Ribonuclease H cuts the RNA strand of RNA–DNA hybrids. The target here is the RNase H type-1 domain of the enzyme from Crithidia fasciculata.

Target sequence: SSVPQVVYVDGACSHNGTPKARAGYGGFYGSTSDSRNFSLPVPITEAQTNNRGEMRAVIHCIVQGFVDAGVPPAALGTSHCVEPDWELSELPQPLRRLVIYTDSRYVIDGLTRYALKWVANGFKLASKEPVLNQDLWRQLIRLRDAYNTRYAEQQHWAAATCSHASTRVPAASQSKRFHTHNTRNDETEGIELRHVKGHSNDYGNEMADVLAVAGAR

The binder begins as a miniprotein of 65 residues: MPKLSKKESLALVETIKRHFKPYKDNPEYRERMKNALEYAIERLKGFSSGSSGFTEEERKELLKV

The site has two neighboring parts. The target's C-terminal helix offers nonpolar Val210, Leu211, Val213 and Ala214, with Tyr203 at one end and Arg217 just past the other. Alongside it, a target strand runs from Phe38 to Pro41, between loops carrying Thr32 and Ile44. The starting binder covers this surface with its N-terminal tail and two helices.

All structures and outcomes here are computed predictions about the interface, not measurements. Each design makes a few swaps in the best binder so far, called the working design, and is compared with it.

## Design 1: one swap in each helix

Is binding better after I16Q and R32Y, or not? It's predicted to be far worse.

The binder's Ile16, in the first helix, only grazes the target. Its Arg32, in the second, hydrogen-bonds to the backbone of target Ala23 and Gly215. The variant has no reliable docking arrangement, so the damage can't be traced to particular contacts.

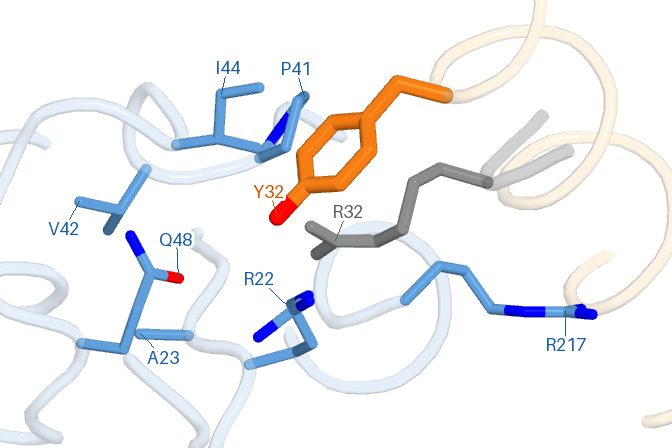
R32Y near target Arg22, Pro41 and Arg217, with the old side chain gray, the new one orange and the target's residues blue. Only one of the repeated predictions is pictured each time, with dashes for its possible hydrogen bonds; the text follows the consensus of the predictions, so the two can differ.

## Design 2: a pair of aromatic rings

What's the likely effect of T15W with R32Y? Likely a large loss in binding.

Binder Thr15 sits against target Asn37 and Phe38, where tryptophan would need much more room. Again the binder can't be placed with confidence. The recurring R32Y is a suspect, though it hasn't been tested alone.

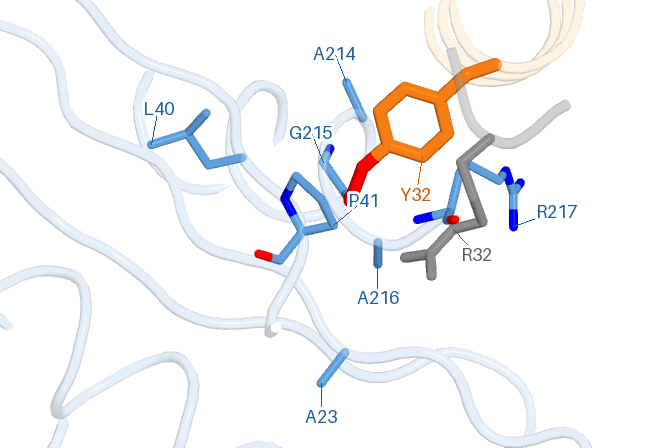
R32Y shown with target Pro41, Ala214, Gly215 and Arg217.

## Design 3: the tail and both helices

Does the L4Q, F20W and R32Y variant lose or gain affinity? It is predicted to lose affinity.

In the binder's tail, Gln4 trades leucine's nonpolar contact with target Met207 and Val210 for a hydrogen bond to Tyr203. Binder Trp20 keeps target Pro41 and reaches Gly215 and Arg217. Binder Tyr32 rests on that same arginine but loses its predecessor's bonds to the target backbone, and the whole binder shifts.

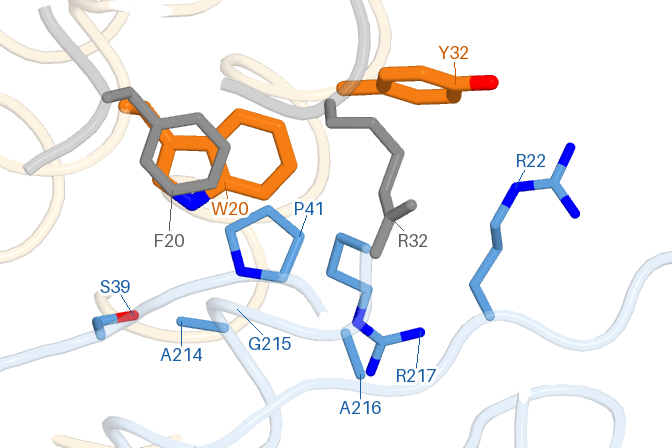
R32Y and F20W with target Arg22, Pro41, Gly215 and Arg217.

## Design 4: redistributing bulk

Better, worse or tie for L12V, H19W and Y39L? Roughly a tie in predicted binding, so the starting binder stays.

Binder Trp19 covers more of the target strand than histidine does and hydrogen-bonds to the backbone of target Asn37. Meanwhile the binder shifts, its Val12 moves from target Leu211 to Thr32, and its Leu39 loses tyrosine's hold on the target helix. Gains and losses may cancel.

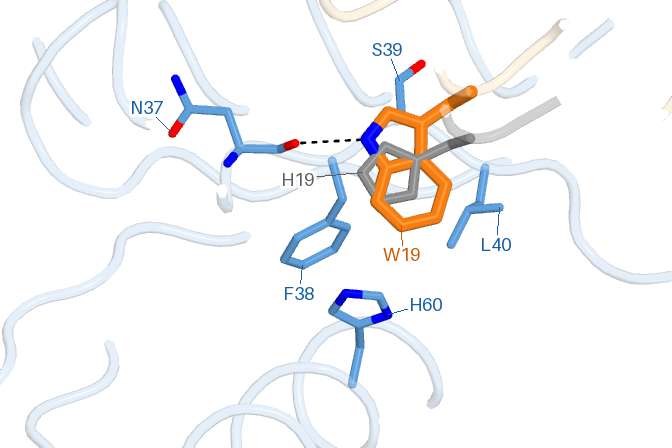
H19W beside target Asn37, Phe38, Ser39, Leu40 and His60.

## Design 5: along the second helix

Is binding better after Y29F, A36L and Y39E? No, the prediction is worse.

Binder Tyr29 lies against target Pro41 and Ile44 and bonds to the latter's backbone. Phenylalanine, lacking the hydroxyl, keeps none of this. Binder Glu39 gives up most of tyrosine's contact with the largely nonpolar target helix. Binder Leu36 does reach target Arg217, but in a shifted complex.

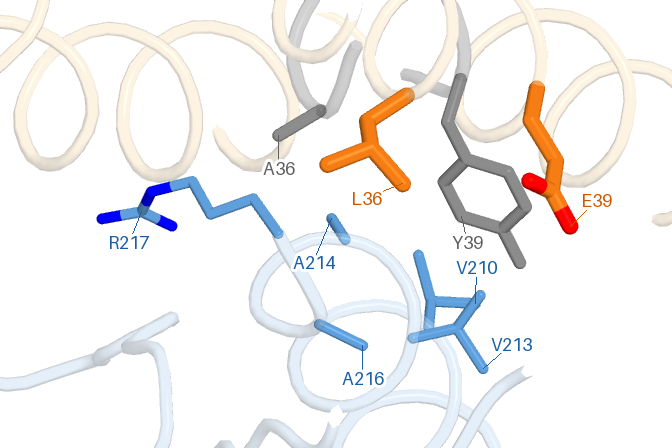
A36L and Y39E with target Val210, Val213, Ala214 and Arg217.

## Design 6: adjacent positions

What should we expect from N35Y and A36Q? Likely a loss in binding.

Binder Asn35 hydrogen-bonds to the backbone of target Arg217, whereas tyrosine finds no lasting partner. Binder Gln36 bonds to the backbone of target Val213 and Ala216, but alanine's contact with Ala214 is gone and the binder moves. New hydrogen bonds apparently don't make up for the original fit.

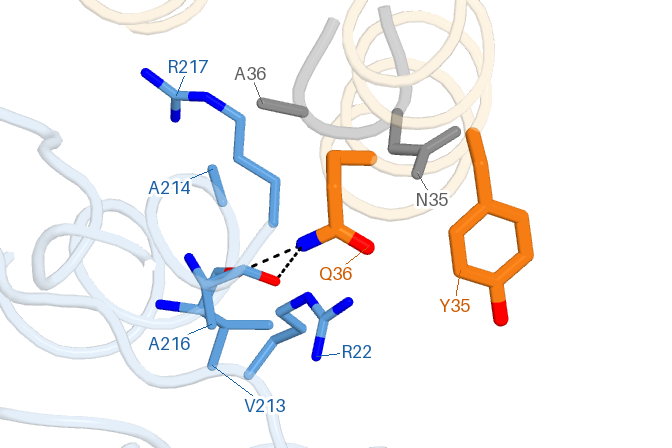
A36Q and N35Y near target Val213, Ala214, Ala216 and Arg217.

## Design 7: the N-terminal end

Do M1R, P2M and E8I raise or lower affinity? They sharply lower the predicted affinity.

Binder Met1 and Pro2 cover target Val210, while binder Glu8 hydrogen-bonds to target Tyr203. An isoleucine side chain can't make that bond, and arginine brings charge to a partly nonpolar patch. Either could matter, but the modelled placement is too uncertain to say.

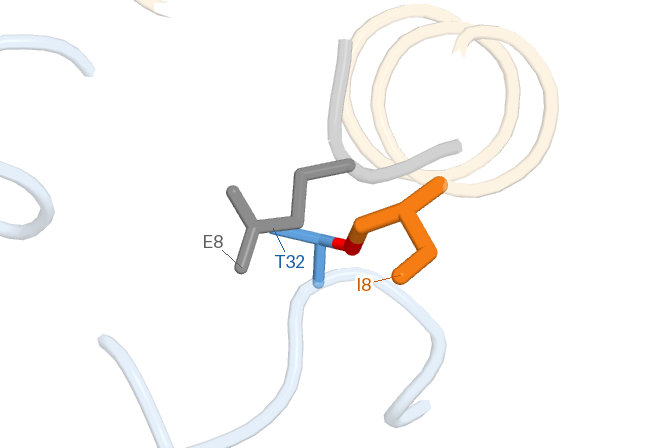
E8I near target Thr32, with the old binder laid onto the new pose.

## Design 8: the tail and position 36

How would you tag M1W, L4I and A36D: better, worse or tie? Worse, by a wide predicted margin.

The binder's tail leaves target Val210, with its Trp1 and Ile4 settling by target Tyr203, and binder Glu8 loses its bond to that tyrosine. Binder Asp36 still meets target Ala214, but pressing a charge against a methyl group is probably costly.

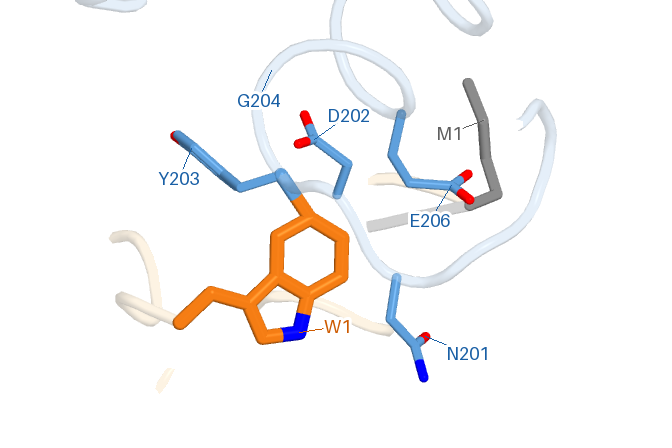
M1W with target Asn201, Asp202, Tyr203 and Glu206, the old binder overlaid on the new pose.

## Design 9: one helical turn apart

Do R32F and N35Q improve binding, or not? They don't, and the computed result is far worse.

The binder adopts a different orientation. Its Phe32 only brushes target Arg217, its Gln35 has no stable contact, and both positions lose their bonds to the target backbone. Every design with a ring at binder position 32 has now fared badly, though always alongside other swaps.

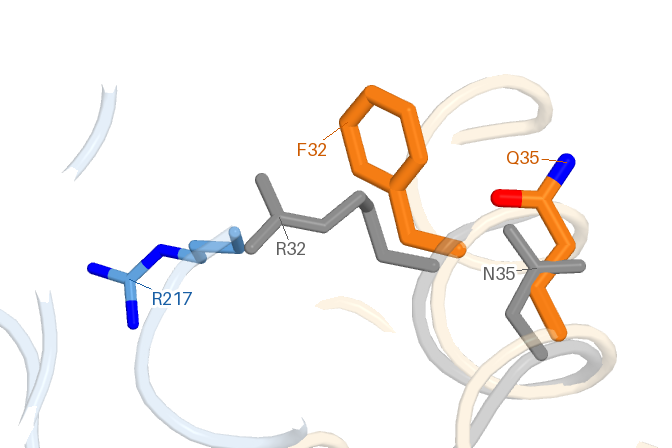
R32F and N35Q near target Arg217, with the old binder superimposed on the new pose.

## Design 10: positions 2 and 19

What's the likely effect of P2I and H19S? Likely a gain in binding, and this becomes the working design.

Binder Ile2 lies against target Tyr203 and Glu206, where proline touched Val210. Binder Ser19 gives up histidine's contact with target Phe38, keeps Leu40, and hydrogen-bonds to the backbone of Ser39. A short hydroxyl side chain plausibly suits the strand's backbone, although either swap could drive the gain.

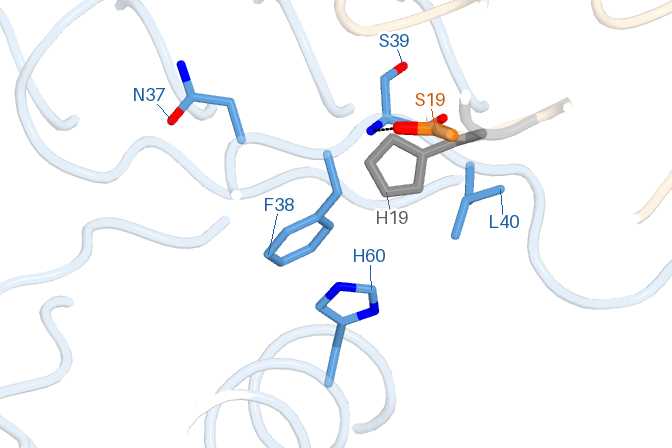
H19S beside target Phe38, Ser39 and Leu40.

## Design 11: facing the strand

Is affinity lost or gained with S19M, F20Y and R32M? Neither to any real extent in the prediction, so the swaps are left behind.

Binder Met19 exchanges serine's hydrogen bond for contact with target Phe38, and binder Tyr20 keeps target Pro41 but loses Leu40. Binder Met32 turns from target Arg22 and Arg217 toward Pro41 and Ile44. Nonpolar packing may offset the lost bonds.

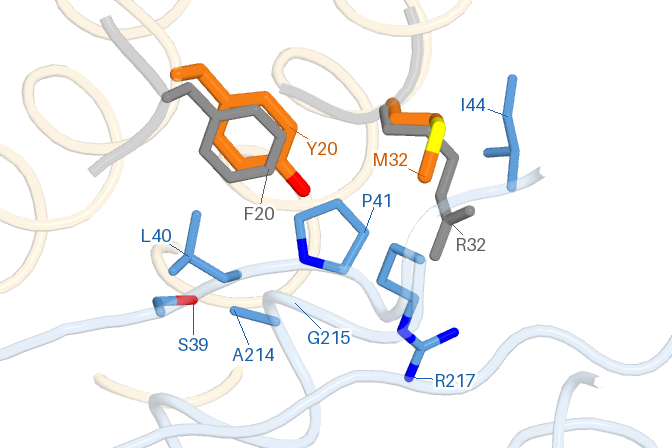
R32M and F20Y with target Leu40, Pro41, Ile44 and Arg217.

## Design 12: shorter side chains

Better, worse or tie for L12A, R18K and K64N? A predicted near tie, leaving the working design unchanged.

Binder Leu12 touches target Met207, Val210 and Leu211, while alanine hardly reaches Leu211. Binder Lys18 loses arginine's bond to the backbone of target Ser35, and binder position 64 is outside the interface. Renewed contact between binder Leu4 and target Val210 may compensate.

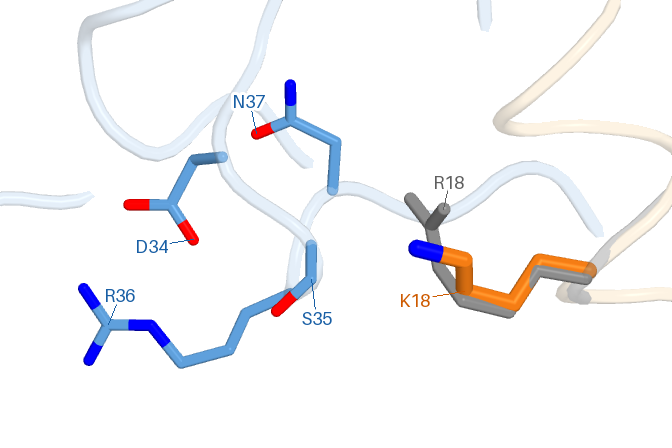
R18K beside target Asp34, Ser35, Arg36 and Asn37.

## Design 13: lysines in the first helix

Is binding better after E14K and R18K? No, it's modelled as essentially unchanged, and neither swap is kept.

Binder position 14 makes no consistent contact with either charge. Binder Lys18 still leans on target Ser35 without the hydrogen bond, again suggesting that this bond contributes little.

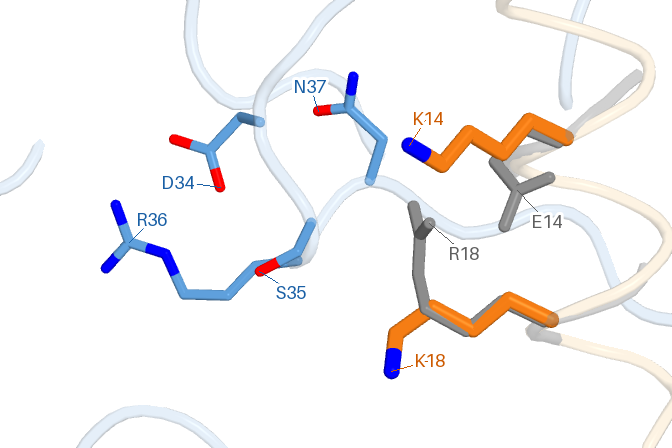
R18K and E14K with target residues Asp34 through Asn37.

## Design 14: positions 11, 28 and 47

What are A11G, E28I and F47M likely to do? Likely strengthen binding, and all three join the working design.

Binder Ile28 meets target Ile44 as glutamate did, but with plausibly better matched, nonpolar chemistry. Binder Gly11 eases off target Thr32, and binder Met47 just reaches target Met207 and Val210, where phenylalanine made no regular contact. Binder Ile16 also settles onto target Ala214. The individual contributions can't be separated.

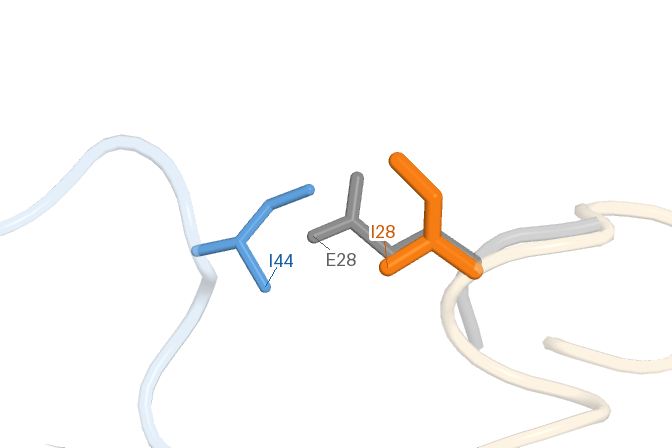
E28I next to target Ile44.

## Design 15: positions 11, 19 and 39

Does the G11Y, S19N and Y39R variant lose or gain affinity? It is expected to lose affinity.

Binder Tyr11 adds contact with target Thr32 and Ser33, and binder Asn19 preserves serine's bond to the strand. Binder Arg39, however, abandons tyrosine's seat on target Val213, Ala214 and Arg217. Losing that broad ring is a plausible cause, especially with a positive charge introduced near the target's own arginine.

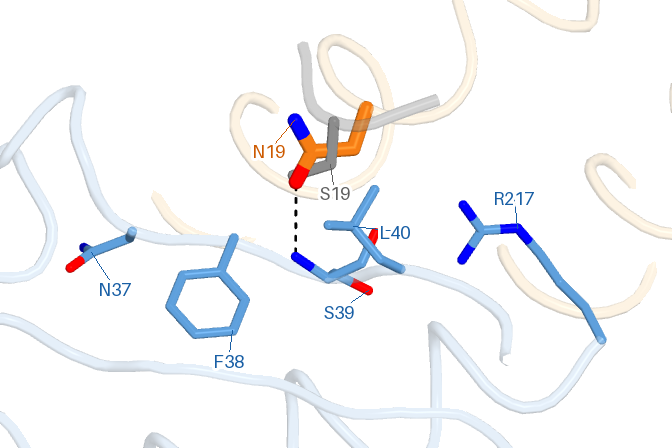
S19N alongside target Phe38, Ser39 and Leu40.

## Design 16: changing charges

Which tag fits K7E, R32M and S48A: better, worse or tie? About a tie as computed, so the working design stands.

Binder position 7 only skims target Thr32 either way, and binder position 48 stays clear. Binder Met32 loses arginine's backbone bonds but contacts target Pro41 and Ile44 and removes a positive charge beside target Arg22. That looks like an even trade.

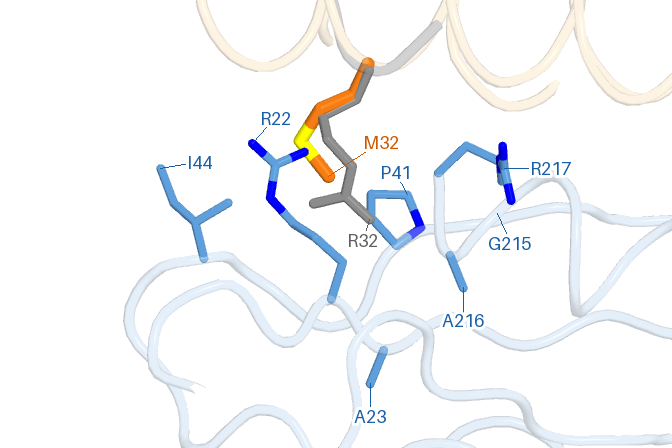
R32M among target Arg22, Pro41, Ile44 and Arg217.

## Design 17: the second helix and a loop

Is binding better after M33L and G50P, or not? Predicted binding is about the same, and the swaps aren't carried forward.

Neither binder position engages the target before or after. A salt bridge from binder Arg43 to target Asp209 disappears with little apparent cost.

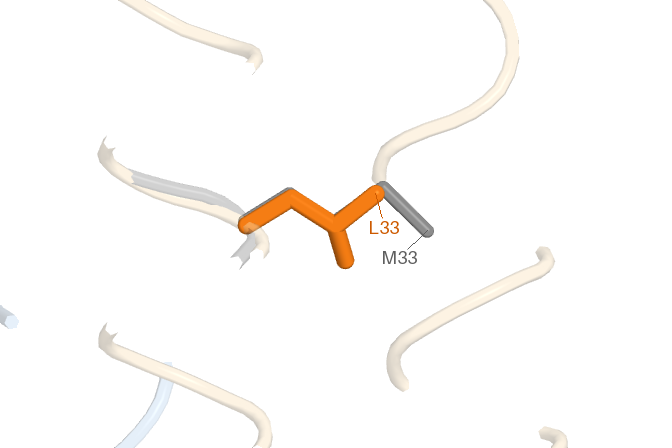
M33L, with no target residue close enough to be drawn.

## Design 18: positions 23, 32 and 51

What's the likely effect of Y23L, R32M and S51G? Likely a slight gain in binding, and all three are kept.

Binder Tyr23 only grazes target Leu40, whereas leucine rests on Pro41. Binder Met32 joins it there, giving up arginine's backbone bonds while still touching target Arg22. Binder position 51 stays off the target. Since earlier designs with R32M tie, Leu23 may supply the edge, but no design isolates it.

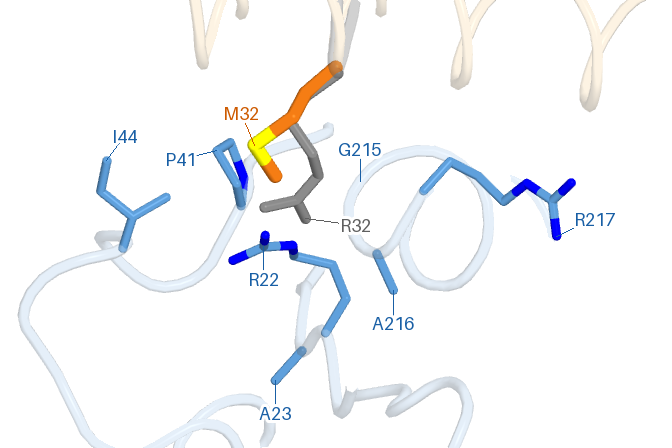
R32M with target Arg22, Pro41, Gly215 and Arg217.

## What this target wants

Design 18 is the best overall, with a confidently modelled interface and far better predicted binding than the start. It carries P2I, A11G, H19S, Y23L, E28I, R32M, F47M and S51G.

Its sequence: MIKLSKKESLGLVETIKRSFKPLKDNPIYREMMKNALEYAIERLKGMSSGGSGFTEEERKELLKV

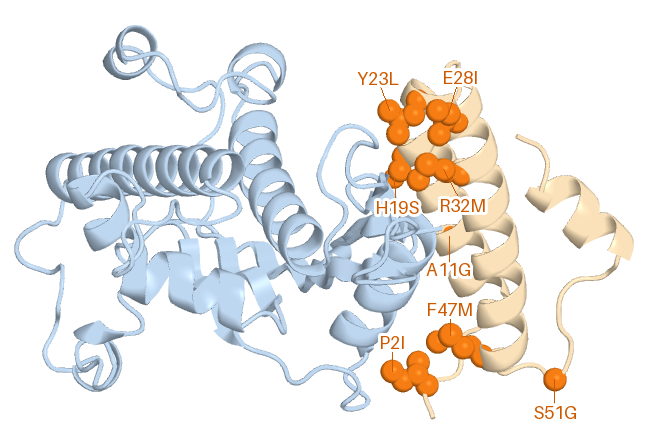
The final complex, with the target pale blue, the binder pale orange and side chains that differ from the start as orange spheres.

The predictions favor nonpolar cover for target Pro41 and Ile44, supplied by binder Phe20, Leu23, Ile28, Tyr29 and Met32. They also favor polar groups that reach the target backbone: binder Ser19, Tyr29 and Asn35 bond to target Ser39, Ile44 and Arg217, respectively. Binder position 19 seems adaptable, since larger residues that lie along the strand appear in ties.

Against the target helix, the favored pattern is a small alanine at binder position 36 and a broad tyrosine at 39, with binder Arg43 pairing with target Glu206 and Asp209. Around target Tyr203, binder Ile2 and Leu4 provide packing and binder Glu8 a hydrogen bond. Binder positions 12 and 18 appear to tolerate shorter side chains.

Because the swaps come in groups, the warnings are inferences. In the binder, the predictions argue against aromatic rings at 32, where flexible arginine or methionine fits, against larger residues at 35 and 36, and against charged replacements for Tyr39.